Biochemist: The target is the Death-on-curing protein from Pseudomonadota: MGEVTEPVWIEAELALAIHDRQLAEHGGPIGVRDAAALESALGRPRNQWAYGESDLCALAAAYAYGVARNHPFTDGNKRTAWVLARLFLALNNVQVGFAPEDAIQMVLALASGSLGEGEVARWFKARLS

The starting minibinder is: MKKKKKKSKKELIEEMLEELVELFEDLIRDLQPDGTLDEKDKEIVYLAFRALMKNKGADDEEIKELFERVLKEALKRLRAEAQ

Predicted starting complex, target first:
Amino acid sequence: MGEVTEPVWIEAELALAIHDRQLAEHGGPIGVRDAAALESALGRPRNQWAYGESDLCALAAAYAYGVARNHPFTDGNKRTAWVLARLFLALNNVQVGFAPEDAIQMVLALASGSLGEGEVARWFKARLS
Amino acid sequence: MKKKKKKSKKELIEEMLEELVELFEDLIRDLQPDGTLDEKDKEIVYLAFRALMKNKGADDEEIKELFERVLKEALKRLRAEAQ
């Protein structure tokens, strides 16, 4: 029996550092708008794993969905959601390939509410390298 | 490949060094496409590295030592790519 490896999780300190970078690069109002919303968004994939979700693409989608929809930051939620999901997959040895314009459209659809969490998970799964 | 008796977590992490460098090379490229790394990006890279290494069982001293090696090599590769 091989070991079942708990995924590498993104904690608040890392998410905050990523968000700070997005603001430094692109501008916008600084700050955490809702700290509880951030903790809820970061806890979402961990809770799903605890209840049996083993698909790393689904867990990455939970990061993106939680940040994009919970709006824990004053600004930069869309970009932060995307980077967190990408970073989670990278840290867990999941490679995805995509055309930049496809990624932009997915992130915009997620942020607008026209794309659900399951659809984000399938978006990643369709692009596994 | 010879059959291994037992390896420390530090030894296993050392054997992964090439894969770690490749992973963090890719991460840095995503953060800074031109391959330069400012203080904010270095903090992100460190926190990501720490998250990964803690998952692998490394302690704080191992993390600090390995981060310096991995970061130095990843940046070296990114600069070579820019040529």
């Amino acid at each position: 029996m091989g070991e079942v490896t708990e995924p590498v999780w993104i904690e608040a300190e890392l998410a905050l550092a990523i968000h700070d970078r997005q603001l430094a690069e692109h501008g916008g109002p600084i700050g955490v708008r809702d700290a509880a919303a951030l903790e809820s968004a970061l806890g979402r994939p961990r809770n799903q794993w605890a209840y049996g979700e083993s698909d790393l693409c689904a867990l990455a989608a939970a990061y993106a969905y939680g940040v994009a929809r919970n709006h824990p930051f004053t600004d930069g939620n869309k970009r932060t959601a995307w980077v967190l999901a990408r970073l989670f997959l990278a840290l867990n040895n999941v490679q995805v390939g995509f055309a930049p314009e496809d990624a932009i459209q997915m992130v915009l659809a997620l942020a607008s509410g026209s794309l659900g969490e399951g659809e984000v998970a399938r978006w990643f799964k369709a692009r596994l390298s | 490949m010879k059959k291994k008796k037992k390896k420390s977590k530090k030894e296993l992490i050392e054997e992964m060094l090439e894969e770690l460098v490749e992973l963090f090379e890719d991460l840095i490229r995503d953060l800074q496409p031109d391959g330069t790394l400012d203080e904010k990006d270095k903090e992100i890279v460190y926190l990501a590295f720490r998250a990964l290494m803690k998952n692998k069982g490394a302690d704080d001293e191992e993390i600090k030592e390995l981060f310096e090696r991995v970061l130095k090599e990843a940046l070296k590769r990114l600069r070579a790519e820019a040529q």

Structural biologist: Every structure and every verdict on binding here is a prediction from a modeled interface, not a measurement.

Biochemist: The first round tries K40E in the binder's second helix. How does it fare?

Structural biologist: It ranks lower, so the starting design remains the current lead. Lysine rests against target A24, which glutamate only grazes. The shorter, negative side chain probably suits that surface less well.

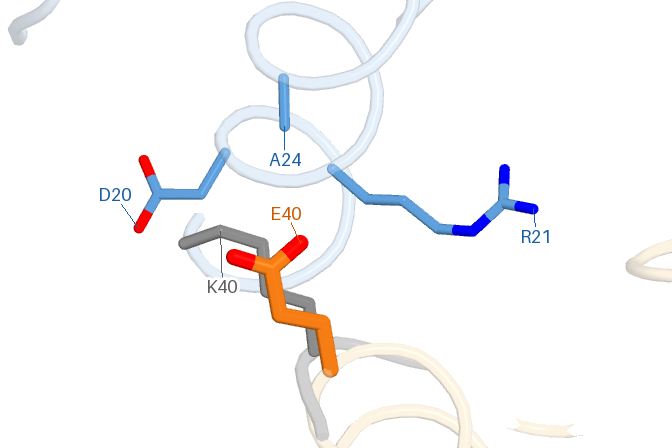
K40E beside target D20, R21 and A24, with the old side chain gray, the new one orange and target residues blue. Here and below, any dashes link polar atoms that lie close in one sampled model; the text follows the consensus of the predictions, so the two can differ.

Biochemist: What about A48I, in the same helix?

Structural biologist: The ranking hardly moves, and alanine stays. Position 48 trades target L91 for L14, while binder L52 picks up L91. The first helix loses contacts with target R86, L87 and A90, so gains and losses may cancel.

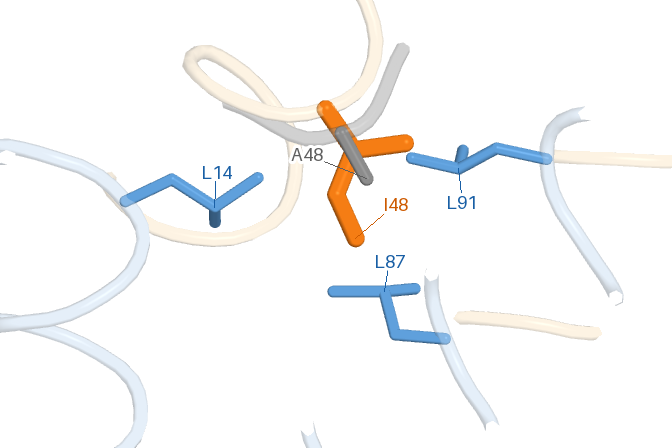
A48I with target L14, L87 and L91.

Biochemist: And D30V, in the first helix?

Structural biologist: That ranks higher and becomes the current lead. Aspartate's salt bridge to target R86 gives way to valine packing against R86 and L87, plus a backbone hydrogen bond to R86. Binder D26 also gains a hydrogen bond to target Q95. Covering leucine and arginine's hydrocarbon stem seems worth more than the charge pair.

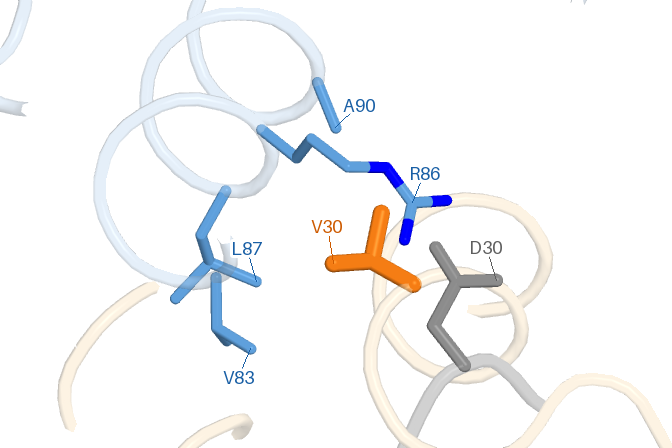
D30V with target V83, R86, L87 and A90.

Biochemist: What happens with Q32H+I44F+R50K?

Structural biologist: It ranks far lower and is dropped, with no reliable bound arrangement predicted. Binder Q32 and R50 only brushed the target, whereas I44 nestled against target L14, A17, I18 and R21. Crowding by phenylalanine is plausible, but the three mutations cannot be separated.

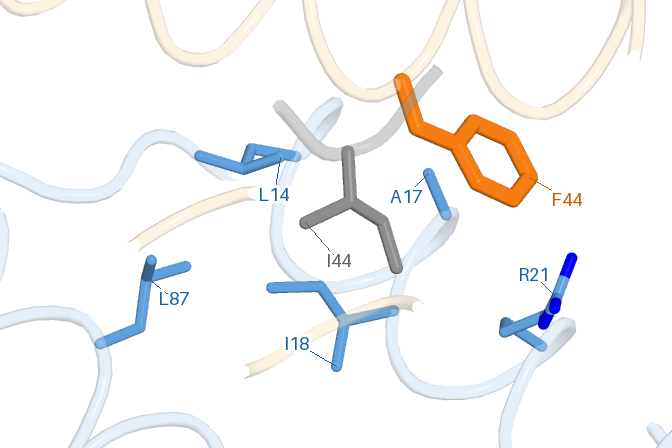
I44F with target L14, A17, I18, R21 and L87.

Biochemist: How does L23S do?

Structural biologist: Lower, so leucine stays. It lay against target L91, while serine hydrogen-bonds to target N93 instead. A small polar group apparently cannot make up for lost hydrophobic contact.

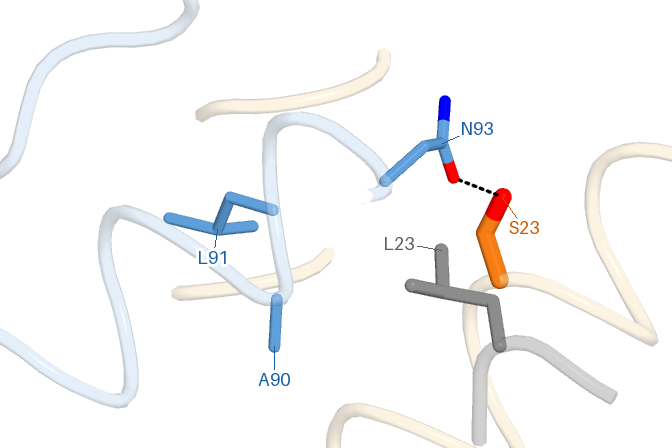
L23S with target A90, L91 and N93.

Biochemist: What does A48K do?

Structural biologist: The design ranks far lower and is discarded. Alanine sat against target L91, and with lysine the model finds no convincing complex. Since isoleucine was tolerated, placing a charge on this nonpolar patch is a likelier problem than size alone.

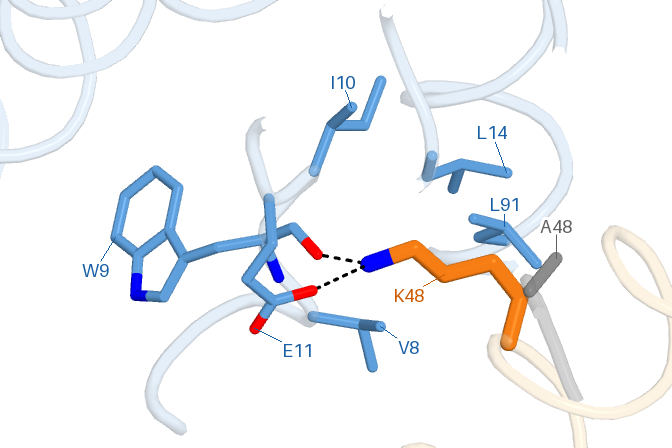
A48K with target V8, W9, I10, E11, L14 and L91.

Biochemist: Next is V30I+L31Y+I44Y.

Structural biologist: This ranks far lower and is not kept. Binder I30 retains target R86 but loses L87. Y31 gives up leucine's packing and backbone hydrogen bond with target R21, and Y44 loses R21 too, though it still meets L14, A17 and I18. The added bulk may fit poorly, but no single mutation can be blamed.

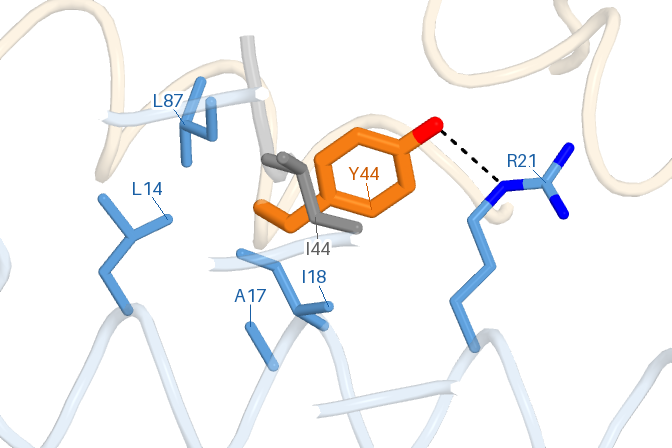
I44Y with target L14, A17, I18, R21 and L87.

Biochemist: And L31Q alone?

Structural biologist: It ranks lower, leaving leucine in place. Glutamine merely skims target R21, Q22 and V83, despite binder D38 gaining a salt bridge to R21. Leucine's nonpolar surface probably sits better along that arginine's stem.

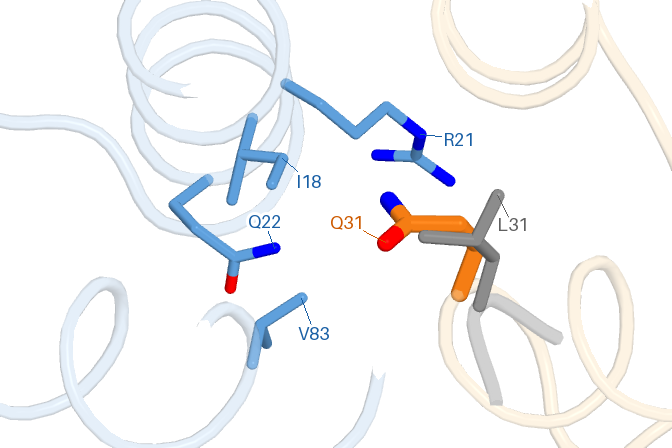
L31Q with target I18, R21, Q22 and V83.

Biochemist: What about K40E again, now alongside V30?

Structural biologist: Again it ranks lower and is set aside. In the current lead, lysine lies against target D20, R21 and A24 and forms a salt bridge with D20. Glutamate loses that bridge and most of the contact, and would be expected to repel the aspartate.

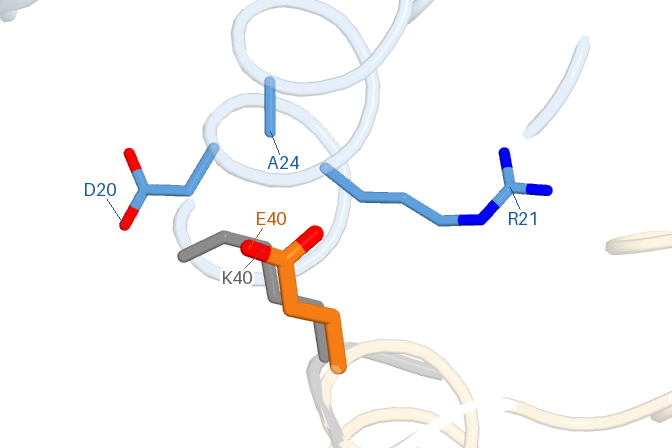
K40E with target D20, R21 and A24.

Biochemist: How does N55K turn out?

Structural biologist: It ranks higher, giving a new current lead. Asparagine was only brushing target V8. Lysine lies along E6 and V8 in that target loop and hydrogen-bonds to the E6 backbone, so its reach probably helps. Binder V30 loses its backbone hydrogen bond, which appears dispensable.

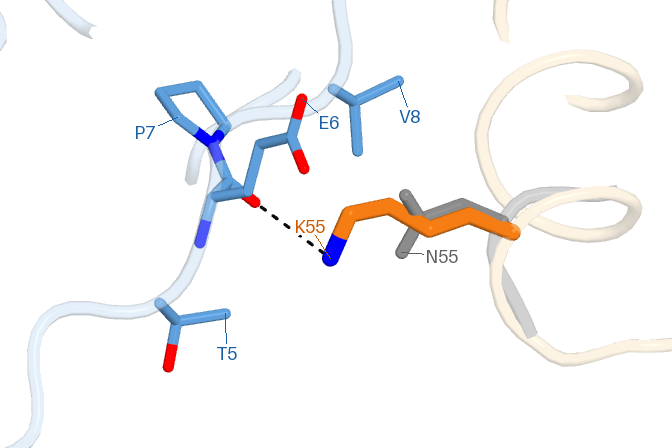
N55K with target T5, E6, P7 and V8.

Biochemist: And L23I+L27I+I44V?

Structural biologist: The combination ranks higher, and all three join the current lead. Binder I23 adds target N93 to its L91 contact, I27 keeps L87, A90 and L91, and V44 releases L14 while holding A17, I18 and R21. Binder L52 now reaches target L91, and K55 reaches P7. These beta-branched side chains may seat the helices better, though the credit cannot be divided.

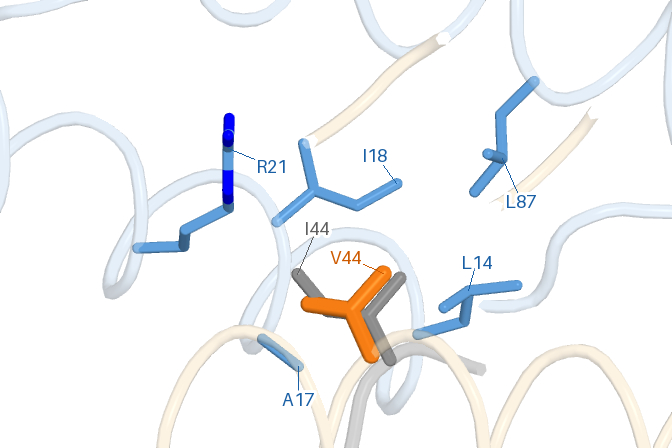
I44V with target L14, A17, I18, R21 and L87.

Biochemist: What comes of D41E, in the second helix?

Structural biologist: It ranks far lower, so aspartate stays. Both form a salt bridge with target R21, and glutamate also packs against it. Yet binder I23, I27 and L31 lose contact with target L91, A90 and R21, respectively. One extra methylene may be enough to displace the first helix.

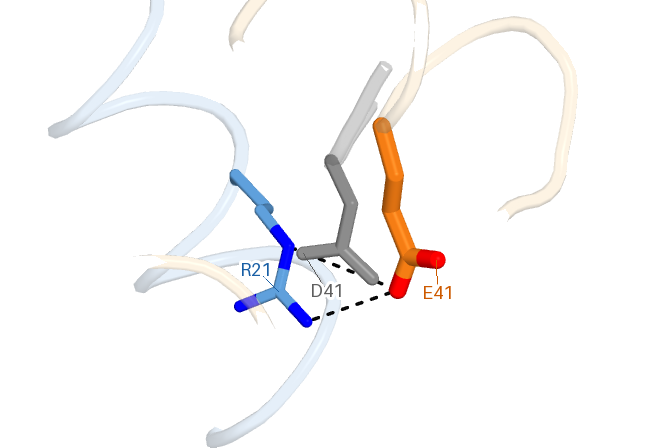
D41E with target R21.

Biochemist: What about I27M?

Structural biologist: Methionine ranks lower and is not adopted. It touches only target L87, where isoleucine spanned L87, A90 and L91. A branched side chain seems to cover this patch better than a flexible, linear one.

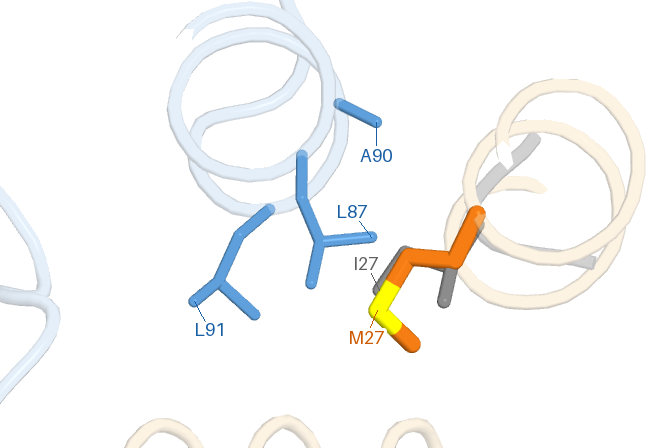
I27M with target L87, A90 and L91.

Biochemist: How does E43Y compare?

Structural biologist: It ranks below the current lead, which stands. Tyrosine keeps glutamate's contact with target A17 and adds a hydrogen bond to E13, but binder A48 and L52 both leave target L91. That lost packing may outweigh the new bond.

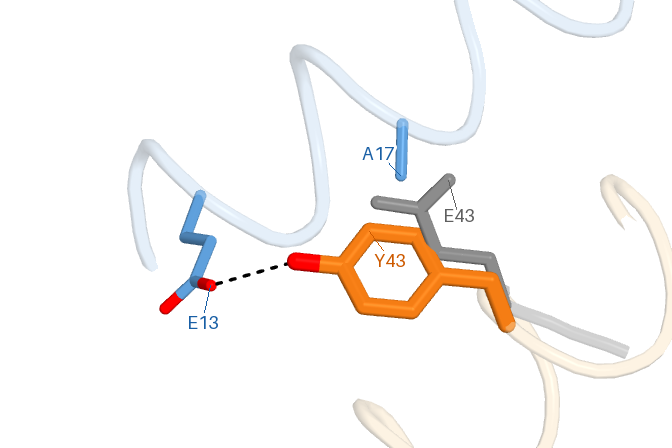
E43Y with target E13 and A17.

Biochemist: And L12E+D26S+D41E?

Structural biologist: The set ranks lower and is dropped. Binder position 12 has no lasting target contact either way. S26 keeps the hydrogen bond to target Q95 and shifts its packing to A90, while E41 keeps the R21 bridge. Binder L31 again loses target R21, and L52 loses L91. D41E is a suspect, though the contacts don't explain why it costs less here than alone.

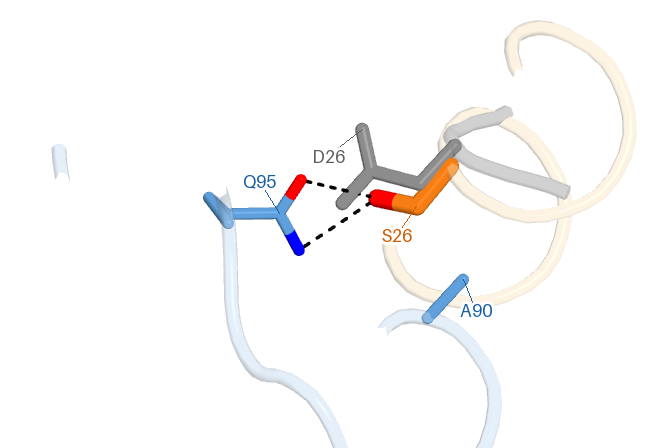
D26S with target A90 and Q95.

Biochemist: What happens with I27V+D41E+A51G?

Structural biologist: This ranks lower, so none is kept. Binder V27 preserves all of isoleucine's partners and E41 still pairs with target R21, but G51 loses alanine's faint touch on target V8 and W9. Binder L31 and K40 both lose packing against R21. Glutamate may again be responsible, although glycine can also weaken a helix.

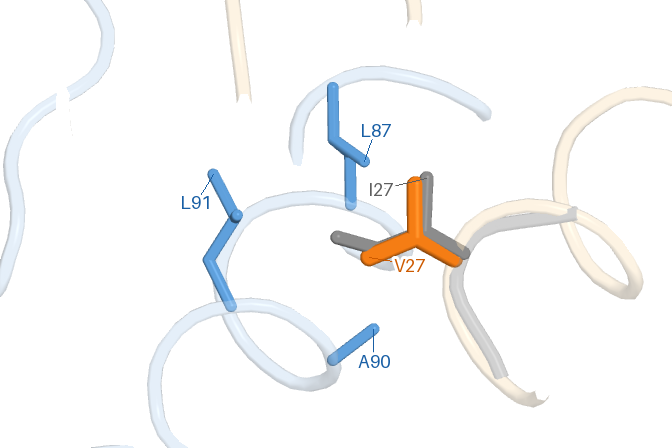
I27V with target L87, A90 and L91.

Biochemist: And D26S by itself?

Structural biologist: It ranks about level, and aspartate is retained. Serine no longer packs against target Q95 but keeps the hydrogen bond, suggesting that a negative charge is unnecessary here.

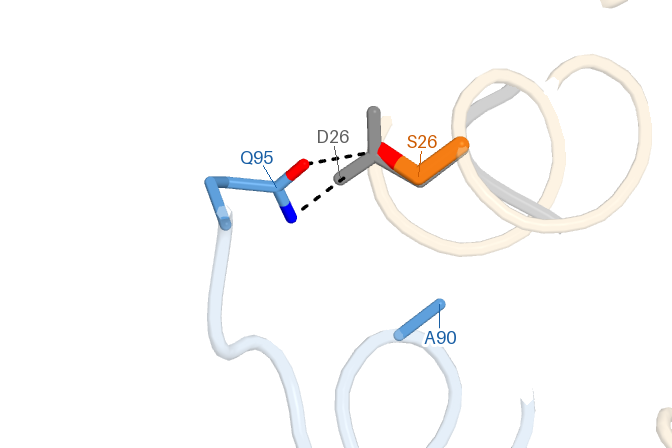
D26S with target A90 and Q95.

Biochemist: What about F24V, in the first helix?

Structural biologist: The ranking is essentially unchanged, so phenylalanine stays. It only grazed target L91, and valine makes no stable contact. Some contacts vanish elsewhere, including binder R50's salt bridge to target E13, without evident cost.

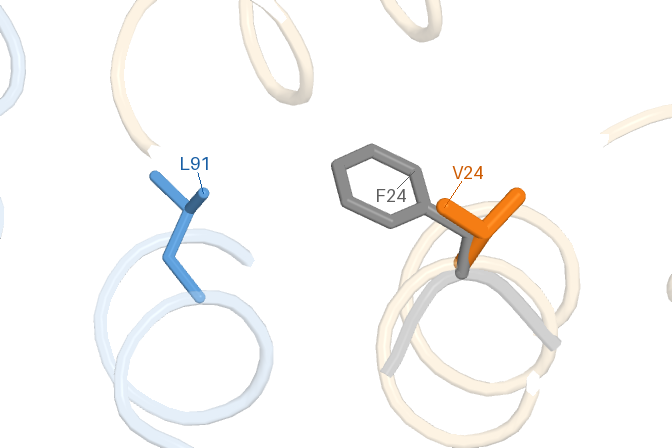
F24V with target L91.

Biochemist: Which design is best overall?

Structural biologist: The one carrying L23I+L27I+D30V+I44V+N55K, which ranks far higher than the start and has a confidently predicted interface: MKKKKKKSKKELIEEMLEELVEIFEDIIRVLQPDGTLDEKDKEVVYLAFRALMKKKGADDEEIKELFERVLKEALKRLRAEAQ

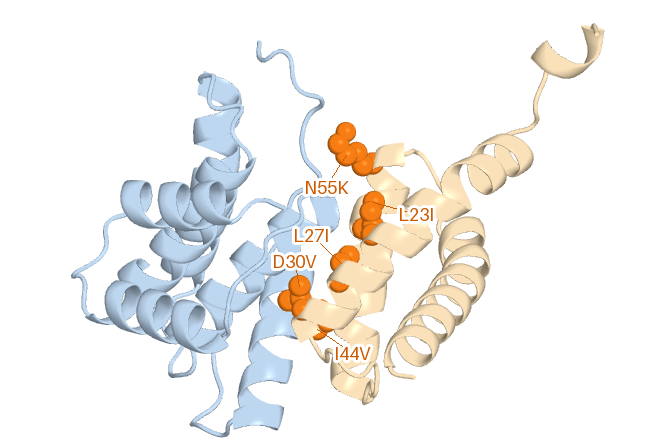
The final complex, with the target pale blue, the binder pale orange and side chains that differ from the start as orange spheres.

Biochemist: So what does this target want from a binder?

Structural biologist: The predictions favor a hydrophobic face built from modestly sized side chains. On the first helix, binder I23, I27 and V30 cover the target patch around L87, A90 and L91, with L31 against target R21. On the second, binder V44 meets target A17, I18 and R21, L47 meets L14, and A48 and L52 meet L91.

Around that face, they favor binder K40 for target D20, the short aspartate at binder 41 for target R21, and binder K55 reaching the target's E6 to V8 loop. Binder position 26 can hydrogen-bond to target Q95 as aspartate or serine, and position 24 tolerates a smaller side chain.

They disfavor polar replacements at binder 23 and 31, methionine at 27, glutamate at 40 or 41, tyrosine at 43 and especially lysine at 48. Aromatic rings at 44 look risky, though they appear only in combinations. Here a new hydrogen bond or salt bridge is seldom predicted to repay lost hydrophobic packing.